A nanobody against PurS

The target is phosphoribosylformylglycinamidine synthase subunit PurS from an unclassified Candidatus Micrarchaeota archaeon.

Target sequence: MNFVIELIIEYKKGTNNPEGSTIMHELMLKNGYPMVKEVRTGKLLRITLDAKEESEAKSIVEKMCNELRLINPVANTYRIISVMKTT

Starting nanobody, numbered sequentially like the target: QVQLQESGGGLVQAGGSLTLSCAVSGLVSSIGTVGWFRQAPGKEREFVAAILRYSGITYYTDSVKGRFTISRDNAKNTVFLQMNSLKPEDTAVYYCAADPRILLDSYYDAEEYDYWGQGTQVTVSS

This is the structural model for those sequences.
């Protein structure tokens, strides 16, 4: 079966996020959105893979994150936000 | 929300064994990493072990490698810490912690974990 996993790669808690800070200070605060307190950016990976079931799909993604270091783990962390069966 | 409840603490002689359990309830499907931390009196909370929810990949602090084993039973939403060859230095309050993320190279950092149990006392007598 095919599954689509949405995996977020985002900065660790408390780590600087220069892109998010720039978006907030240079765009949002300057253009009438002073209620914004923080902006953090990340990457979404939409991964389609073959697996027997949802739990196996999640396990494969965890293994890939651990083995391949898809993004620099010093600054970033991963989170699975959805898994959808396509068939 | 996720709730964590530790059990299995107690008094044990040096060289003995103890199994800690962490029951995970609430939005359990959102948990990616579960860890054990411990805190001795007058010391900072320190990392013991962690496990990734679905793959079962484990991490350990050096002082417990070969003596402690973290495992999980996803059907029961329970994580275990099997502690063998216990030493007086292992005396502490043991805490279960959980986070929705896959914590790579940050599993040892207590500040990264969103959810915490209340702790269970482990006392190792000499």
């Amino acid at each position: 079966m095919n599954f689509v996993i949405e995996l977020i790669i985002e900065y660790k808690k408390g780590t600087n996020n220069p892109e998010g800070s720039t978006i907030m200070h240079e765009l949002m605060l300057k253009n009438g959105y002073p209620m914004v307190k923080e902006v953090r950016t990340g990457k979404l990976l939409r991964i389609t893979l073959d697996a027997k079931e949802e739990s196996e799909a999640k396990s494969i993604v965890e293994k890939m994150c651990n083995e391949l270091r898809l993004i620099n783990p010093v600054a970033n962390t991963y989170r699975i936000i959805s898994v959808m069966k396509t068939t | 929300q996720v709730q964590l409840q530790e059990s299995g603490g107690g008094l044990v002689q040096a060289g003995g064994s103890l199994t800690l359990s962490c029951a995970v309830s609430g939005l359990v499907s959102s948990i990616g990493t579960v860890g054990w931390f411990r805190q001795a009196p007058g010391k900072e909370r320190e990392f013991v072990a962690a496990i990734l929810r679905y793959s079962g990949i484990t991490y350990y602090t050096d002082s417990v490698k070969g003596r402690f084993t973290i495992s999980r039973d996803n059907a029961k939403n329970t994580v275990f810490l099997q502690m063998n060859s216990l030493k007086p230095e292992d005396t502490a309050v043991y805490y279960c912690a959980a986070d929705p993320r896959i914590l790579l190279d940050s599993y040892y950092d207590a500040e990264e974990y969103d959810y915490w149990g209340q702790g269970t006392q482990v006392t190792v007598s000499s």

All structures and binding effects here are computed predictions, not measurements.

Binding with S55V and I102P in the nanobody is predicted to worsen sharply. In the parent, meaning the best design so far, S55 in CDR2 hydrogen-bonds to target E62, and I102 in CDR3 pairs its backbone with target Y78. The mutant has no reliable docked structure. Proline lacks an amide hydrogen and could disrupt that pairing, although valine may also contribute.

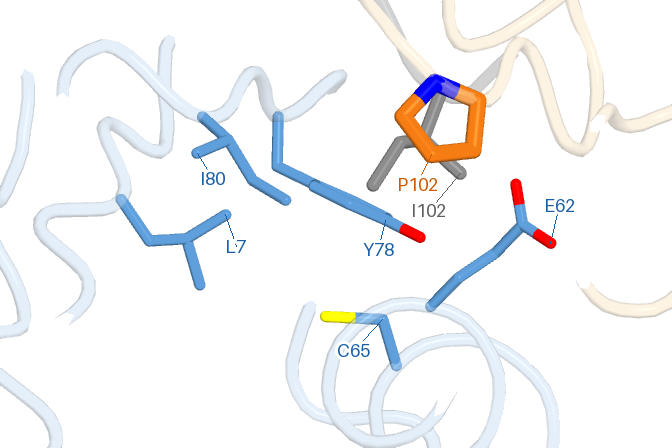
I102P near target E62, Y78 and I80, with the old side chain gray, the new one orange and target residues blue. Throughout, dashed lines are the polar contacts of just the one model drawn; the text counts only contacts that most of the models share.

Predicted affinity after I57L and D114E is greatly reduced. The parent's I57 rests against target K63 and N66, while D114 forms a salt bridge with target K13. Both replacements preserve chemical character, yet the mutant cannot be placed with confidence, leaving the cause unclear.

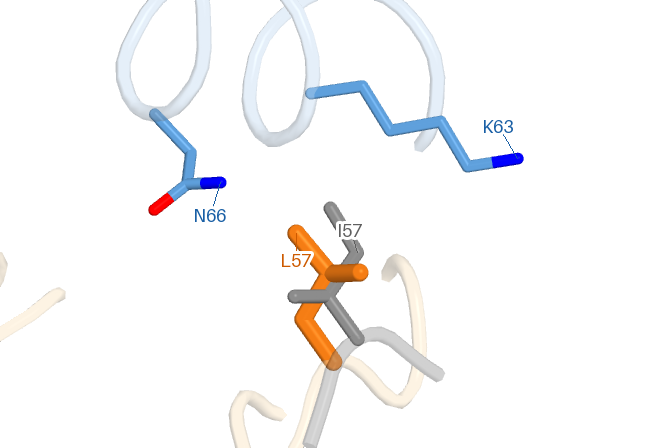
I57L beside target K63 and N66.

If you make D99E and S106A, modelled binding goes down. These CDR3 residues face neighboring target lysines: D99 pairs with K13, and S106 lies against K12. A longer acid or a missing hydroxyl might disturb the fit, but no dependable pose emerges to show which.

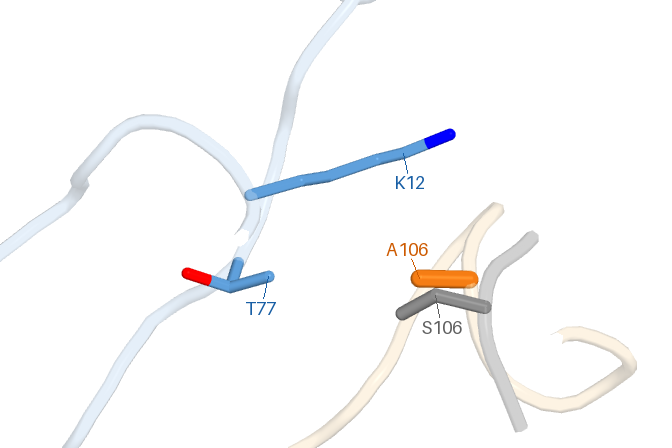
S106A beside target K12 and T77.

The D105G and E111D mutant seemingly has about the same predicted affinity as the parent, which is retained. Glycine gives up a salt bridge to target R69 and contact with P73, but gains a backbone hydrogen bond to target K12. Either acid at binder position 111 only grazes target K13. The R69 bridge therefore looks dispensable.

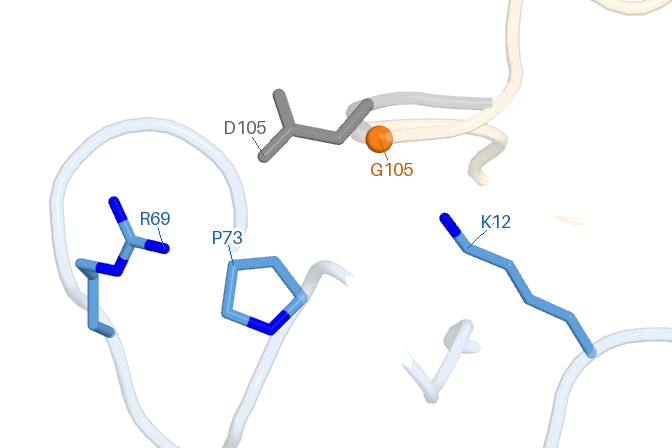
D105G with target K12, R69 and P73.

If S55T and R101W are applied, binding is expected to fall steeply. The parent's R101 lies along target K13, T77, Y78 and R79, and a rigid indole may fit poorly where that flexible chain runs. Threonine, like valine earlier, adds a branch at binder position 55, near target E62 and K63. Without a trustworthy pose, both explanations remain tentative.

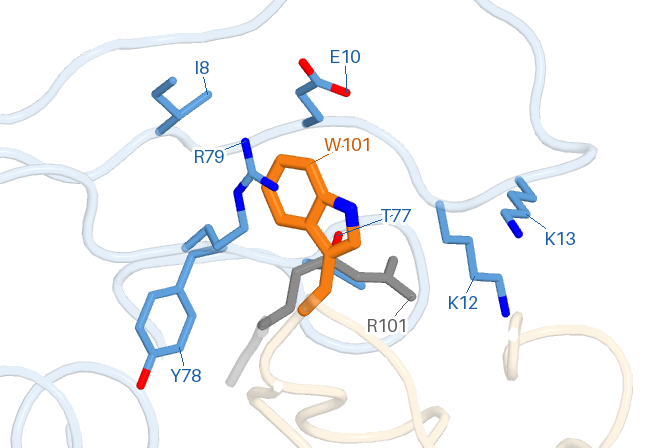
R101W among target K13, T77, Y78 and R79.

The sequence containing S55A and L104V is predicted to bind more tightly and becomes the parent. A55 loses the serine's side-chain hydrogen bond but keeps the backbone bond to target E62, and touches target S59 as well as K63. V104 retains leucine's contacts with target C65, N66 and Y78, while binder Y54 gains contact with target S55. Smaller side chains may let the loops settle better.

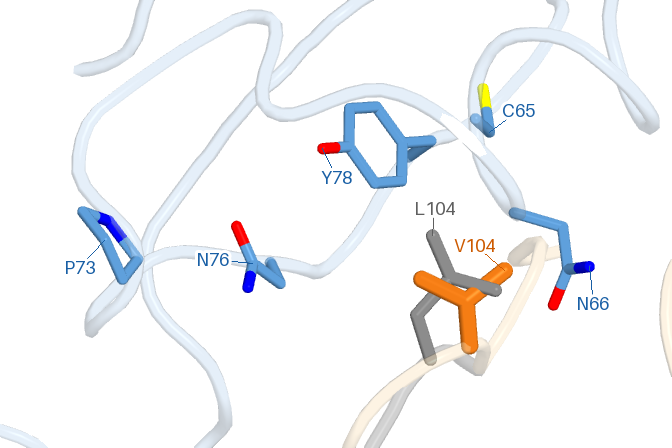
L104V with target C65, N66 and Y78.

Binding with Y59L and S106R is predicted to worsen greatly. Leucine cannot reproduce the hydrogen bond from binder Y59 to target N66 and makes no stable contact. Arginine brings a positive charge against target K12, which serine only brushed. Binder Y54 also loses its hydrogen bond to target K58. Lost bonds and repulsion plausibly outweigh a few new CDR2 contacts.

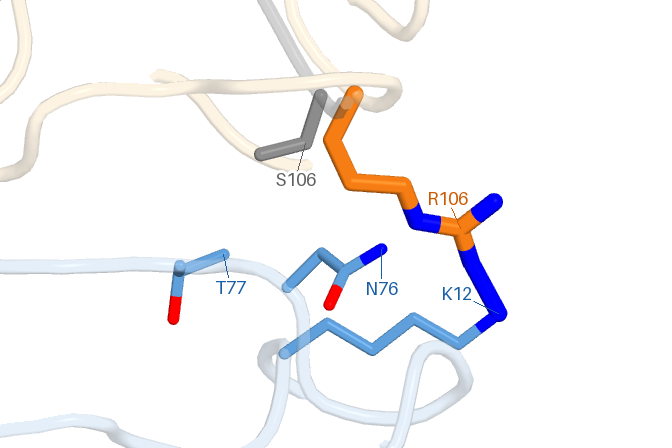
S106R near target K12, N76 and T77.

Computed affinity after G56R and D105M is reduced. Like glycine, R56 in CDR2 scarcely reaches target E62. M105 leans on target R69, whereas D105 in this parent only skims target P73 and N76. Binder R53 gains a backbone bond to target E62, but Y54 again loses its bond to target K58, which may explain the decline.

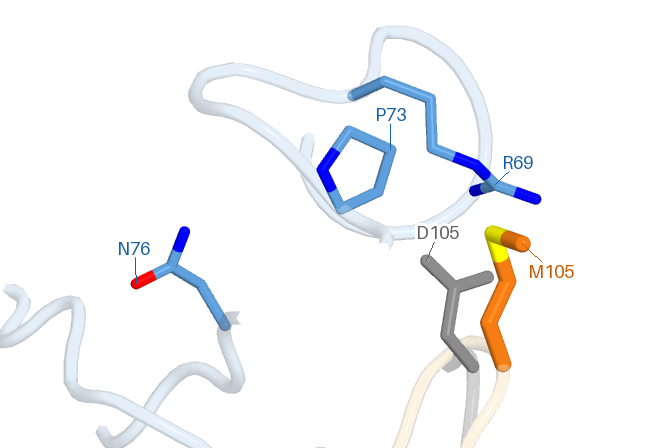
D105M with target R69, P73 and N76.

If you make P100T and D105L, predicted binding goes down. Threonine hydrogen-bonds to target R79, where proline simply packed, and leucine settles against target P73. These apparent gains come with shifted CDR2 contacts: binder Y54 picks up target I80 but loses S55, S59 and the bond to K58. The cost may lie there.

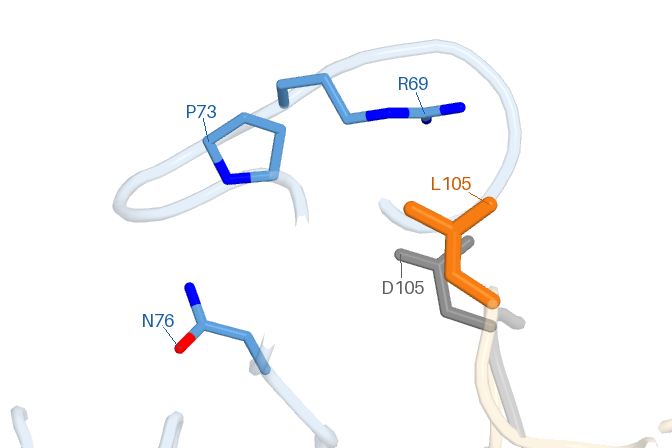
D105L with target R69, P73 and N76.

The G32H and P100E mutant has higher predicted affinity than the parent and replaces it. In CDR1, where glycine hardly met target E62, histidine hydrogen-bonds to it and lies against target K58 and I80. E100 turns a packing contact with target R79 into a salt bridge, and binder S29 gains a backbone bond to target K58. Both replacements complement the surface, apparently outweighing the new proximity of binder R101 to the like-charged target R79.

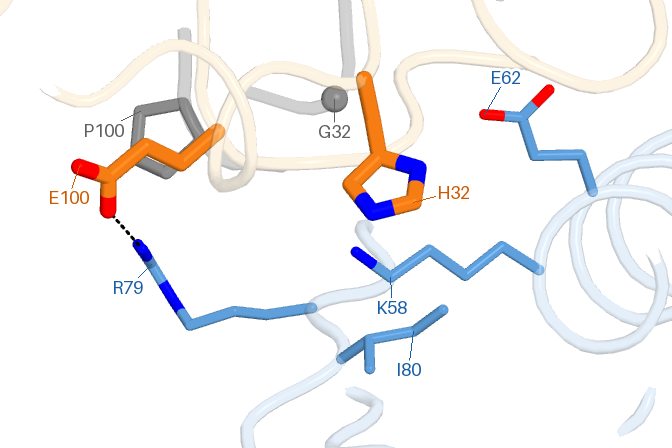
G32H and P100E with target K58, E62, R79 and I80.

If I102Y and S106R are applied, binding is expected to drop sharply. The parent's I102 nestles among target E62, C65, Y78 and I80, a space that may be too small for tyrosine. R106 could again repel target K12. No credible pose is available to confirm either inference.

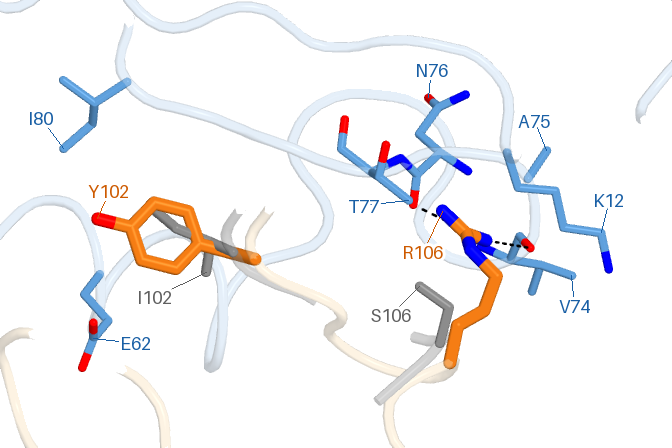
I102Y and S106R near target K12, E62, T77 and I80.

The sequence containing S106Y and D114E is predicted to bind about as tightly as the parent, which stays. Tyrosine reaches beyond serine's light contacts to lie on target K12 and A75 and hydrogen-bond to the A75 backbone. Binder E112 gains a salt bridge to target K12, but E114 loses the one aspartate made with K13. Gains and losses may cancel.

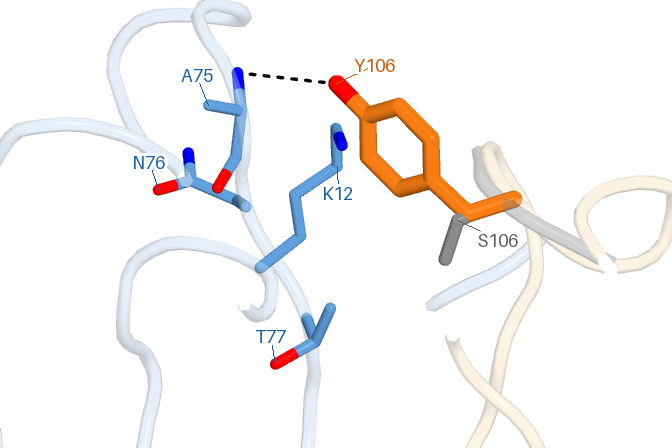
S106Y with target K12, A75, N76 and T77.

Binding with Y54H and I102V is predicted to worsen. Histidine keeps most of tyrosine's packing but loses target S55 and the hydrogen bond to K58. Valine preserves backbone pairing with target Y78 yet no longer reaches C65 or I80. Both smaller residues appear to leave the interface underfilled.

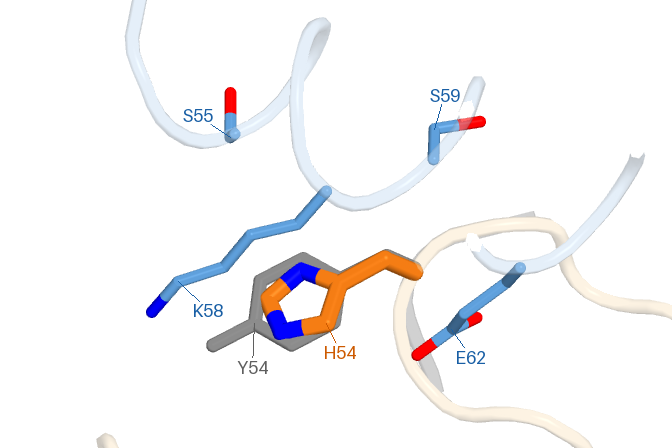
Y54H along target S55, K58, S59 and E62.

Modelled affinity after D105H and E112Q is improved, making this mutant the parent. Histidine exchanges the salt bridge to target R69, present again in the preceding parent, for packing on target P73. Q112 still touches target K13 and bonds to its backbone, but loses glutamate's other hydrogen bond and its contact with target K12. These contacts do not readily explain the gain.

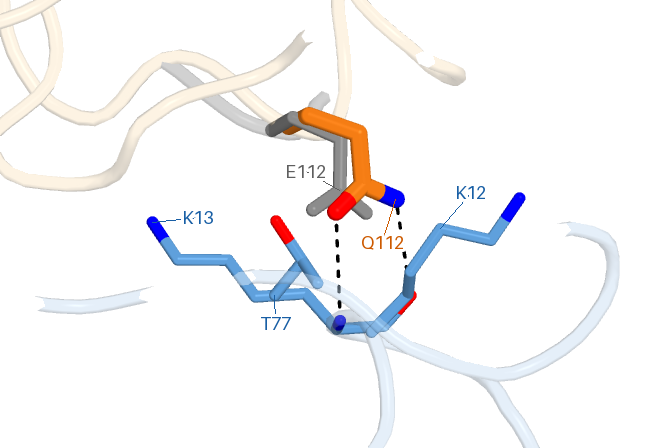
E112Q with target K12, K13 and T77.

If you make G56L and S106T, predicted binding goes down steeply. L56 gains a backbone bond to target E62, while threonine remains as peripheral to target K12 and T77 as serine. However, binder H32 shifts its packing from target K58 and I80 to E62, and Y54 loses target S55. As with G56R, replacing glycine may reshape CDR2 and disturb its neighbors.

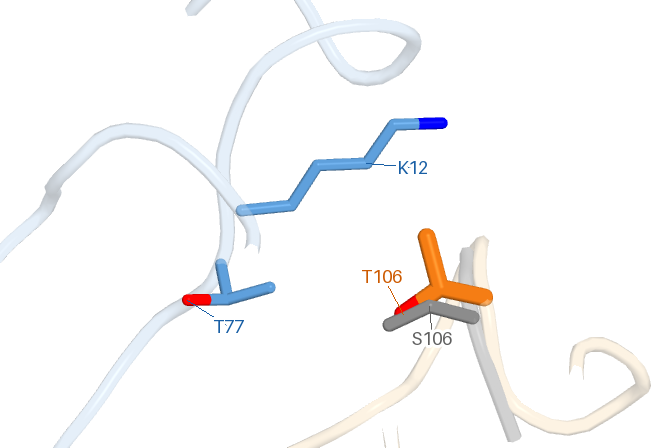
S106T beside target K12 and T77.

The H32D and L103N mutant has lower predicted affinity than the parent. Aspartate abandons histidine's packing and hydrogen bond and sets a negative charge near target E62. Binder E100 also loses its salt bridge to target R79. Position 103 in CDR3 only grazes target T77 with either residue, so the acid is the likelier cause.

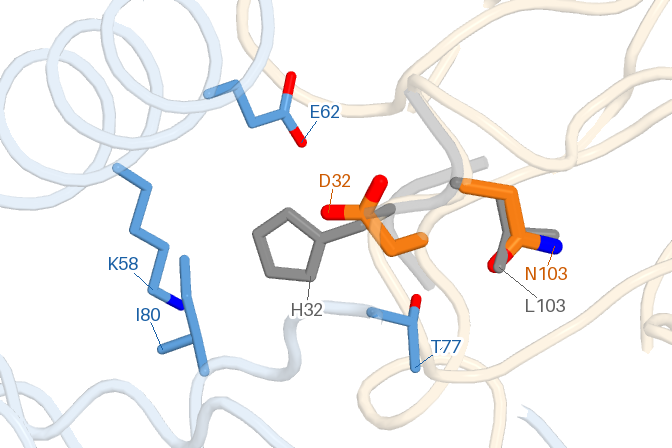
H32D and L103N with target K58, E62, T77 and I80.

The best design overall carries G32H, S55A, P100E, L104V, D105H and E112Q. It has a confidently modelled interface and is predicted to bind far better than the starting nanobody.

Final sequence: QVQLQESGGGLVQAGGSLTLSCAVSGLVSSIHTVGWFRQAPGKEREFVAAILRYAGITYYTDSVKGRFTISRDNAKNTVFLQMNSLKPEDTAVYYCAADERILVHSYYDAEQYDYWGQGTQVTVSS

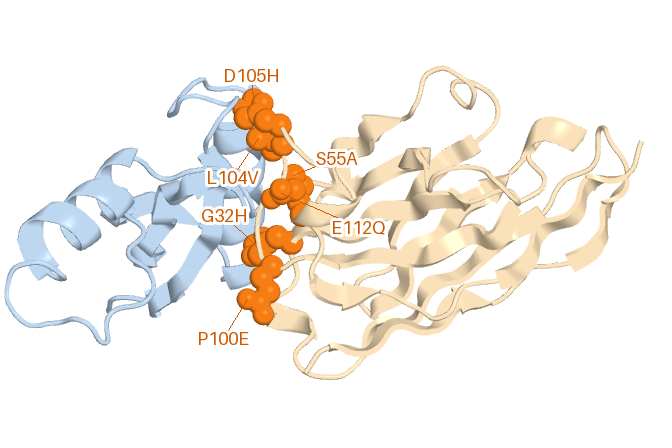
The final complex, with the target pale blue, the binder pale orange and side chains that differ from the start as orange spheres.

Because replacements come in pairs, individual preferences remain inferences. Against the target helix bearing K58, E62 and N66, the predictions favor a binder with histidine at 32, tyrosines at 54 and 59 for hydrogen bonding, a small alanine at 55, glycine at 56 and isoleucine at 57. At target Y78 they favor I102, which combines backbone pairing with nonpolar packing, flanked by a flexible R101 and a compact V104.

Target R79 and K13 are best met by binder E100 and by D99 and D114, respectively. Acids are not needed everywhere, since the best design has H105 against target P73 and Q112 at the K13 backbone. The predictions argue against an acid at binder position 32, arginine at 106, branching at 55, proline or an aromatic ring at 102, and changes that pull binder Y54 or H32 away from target K58.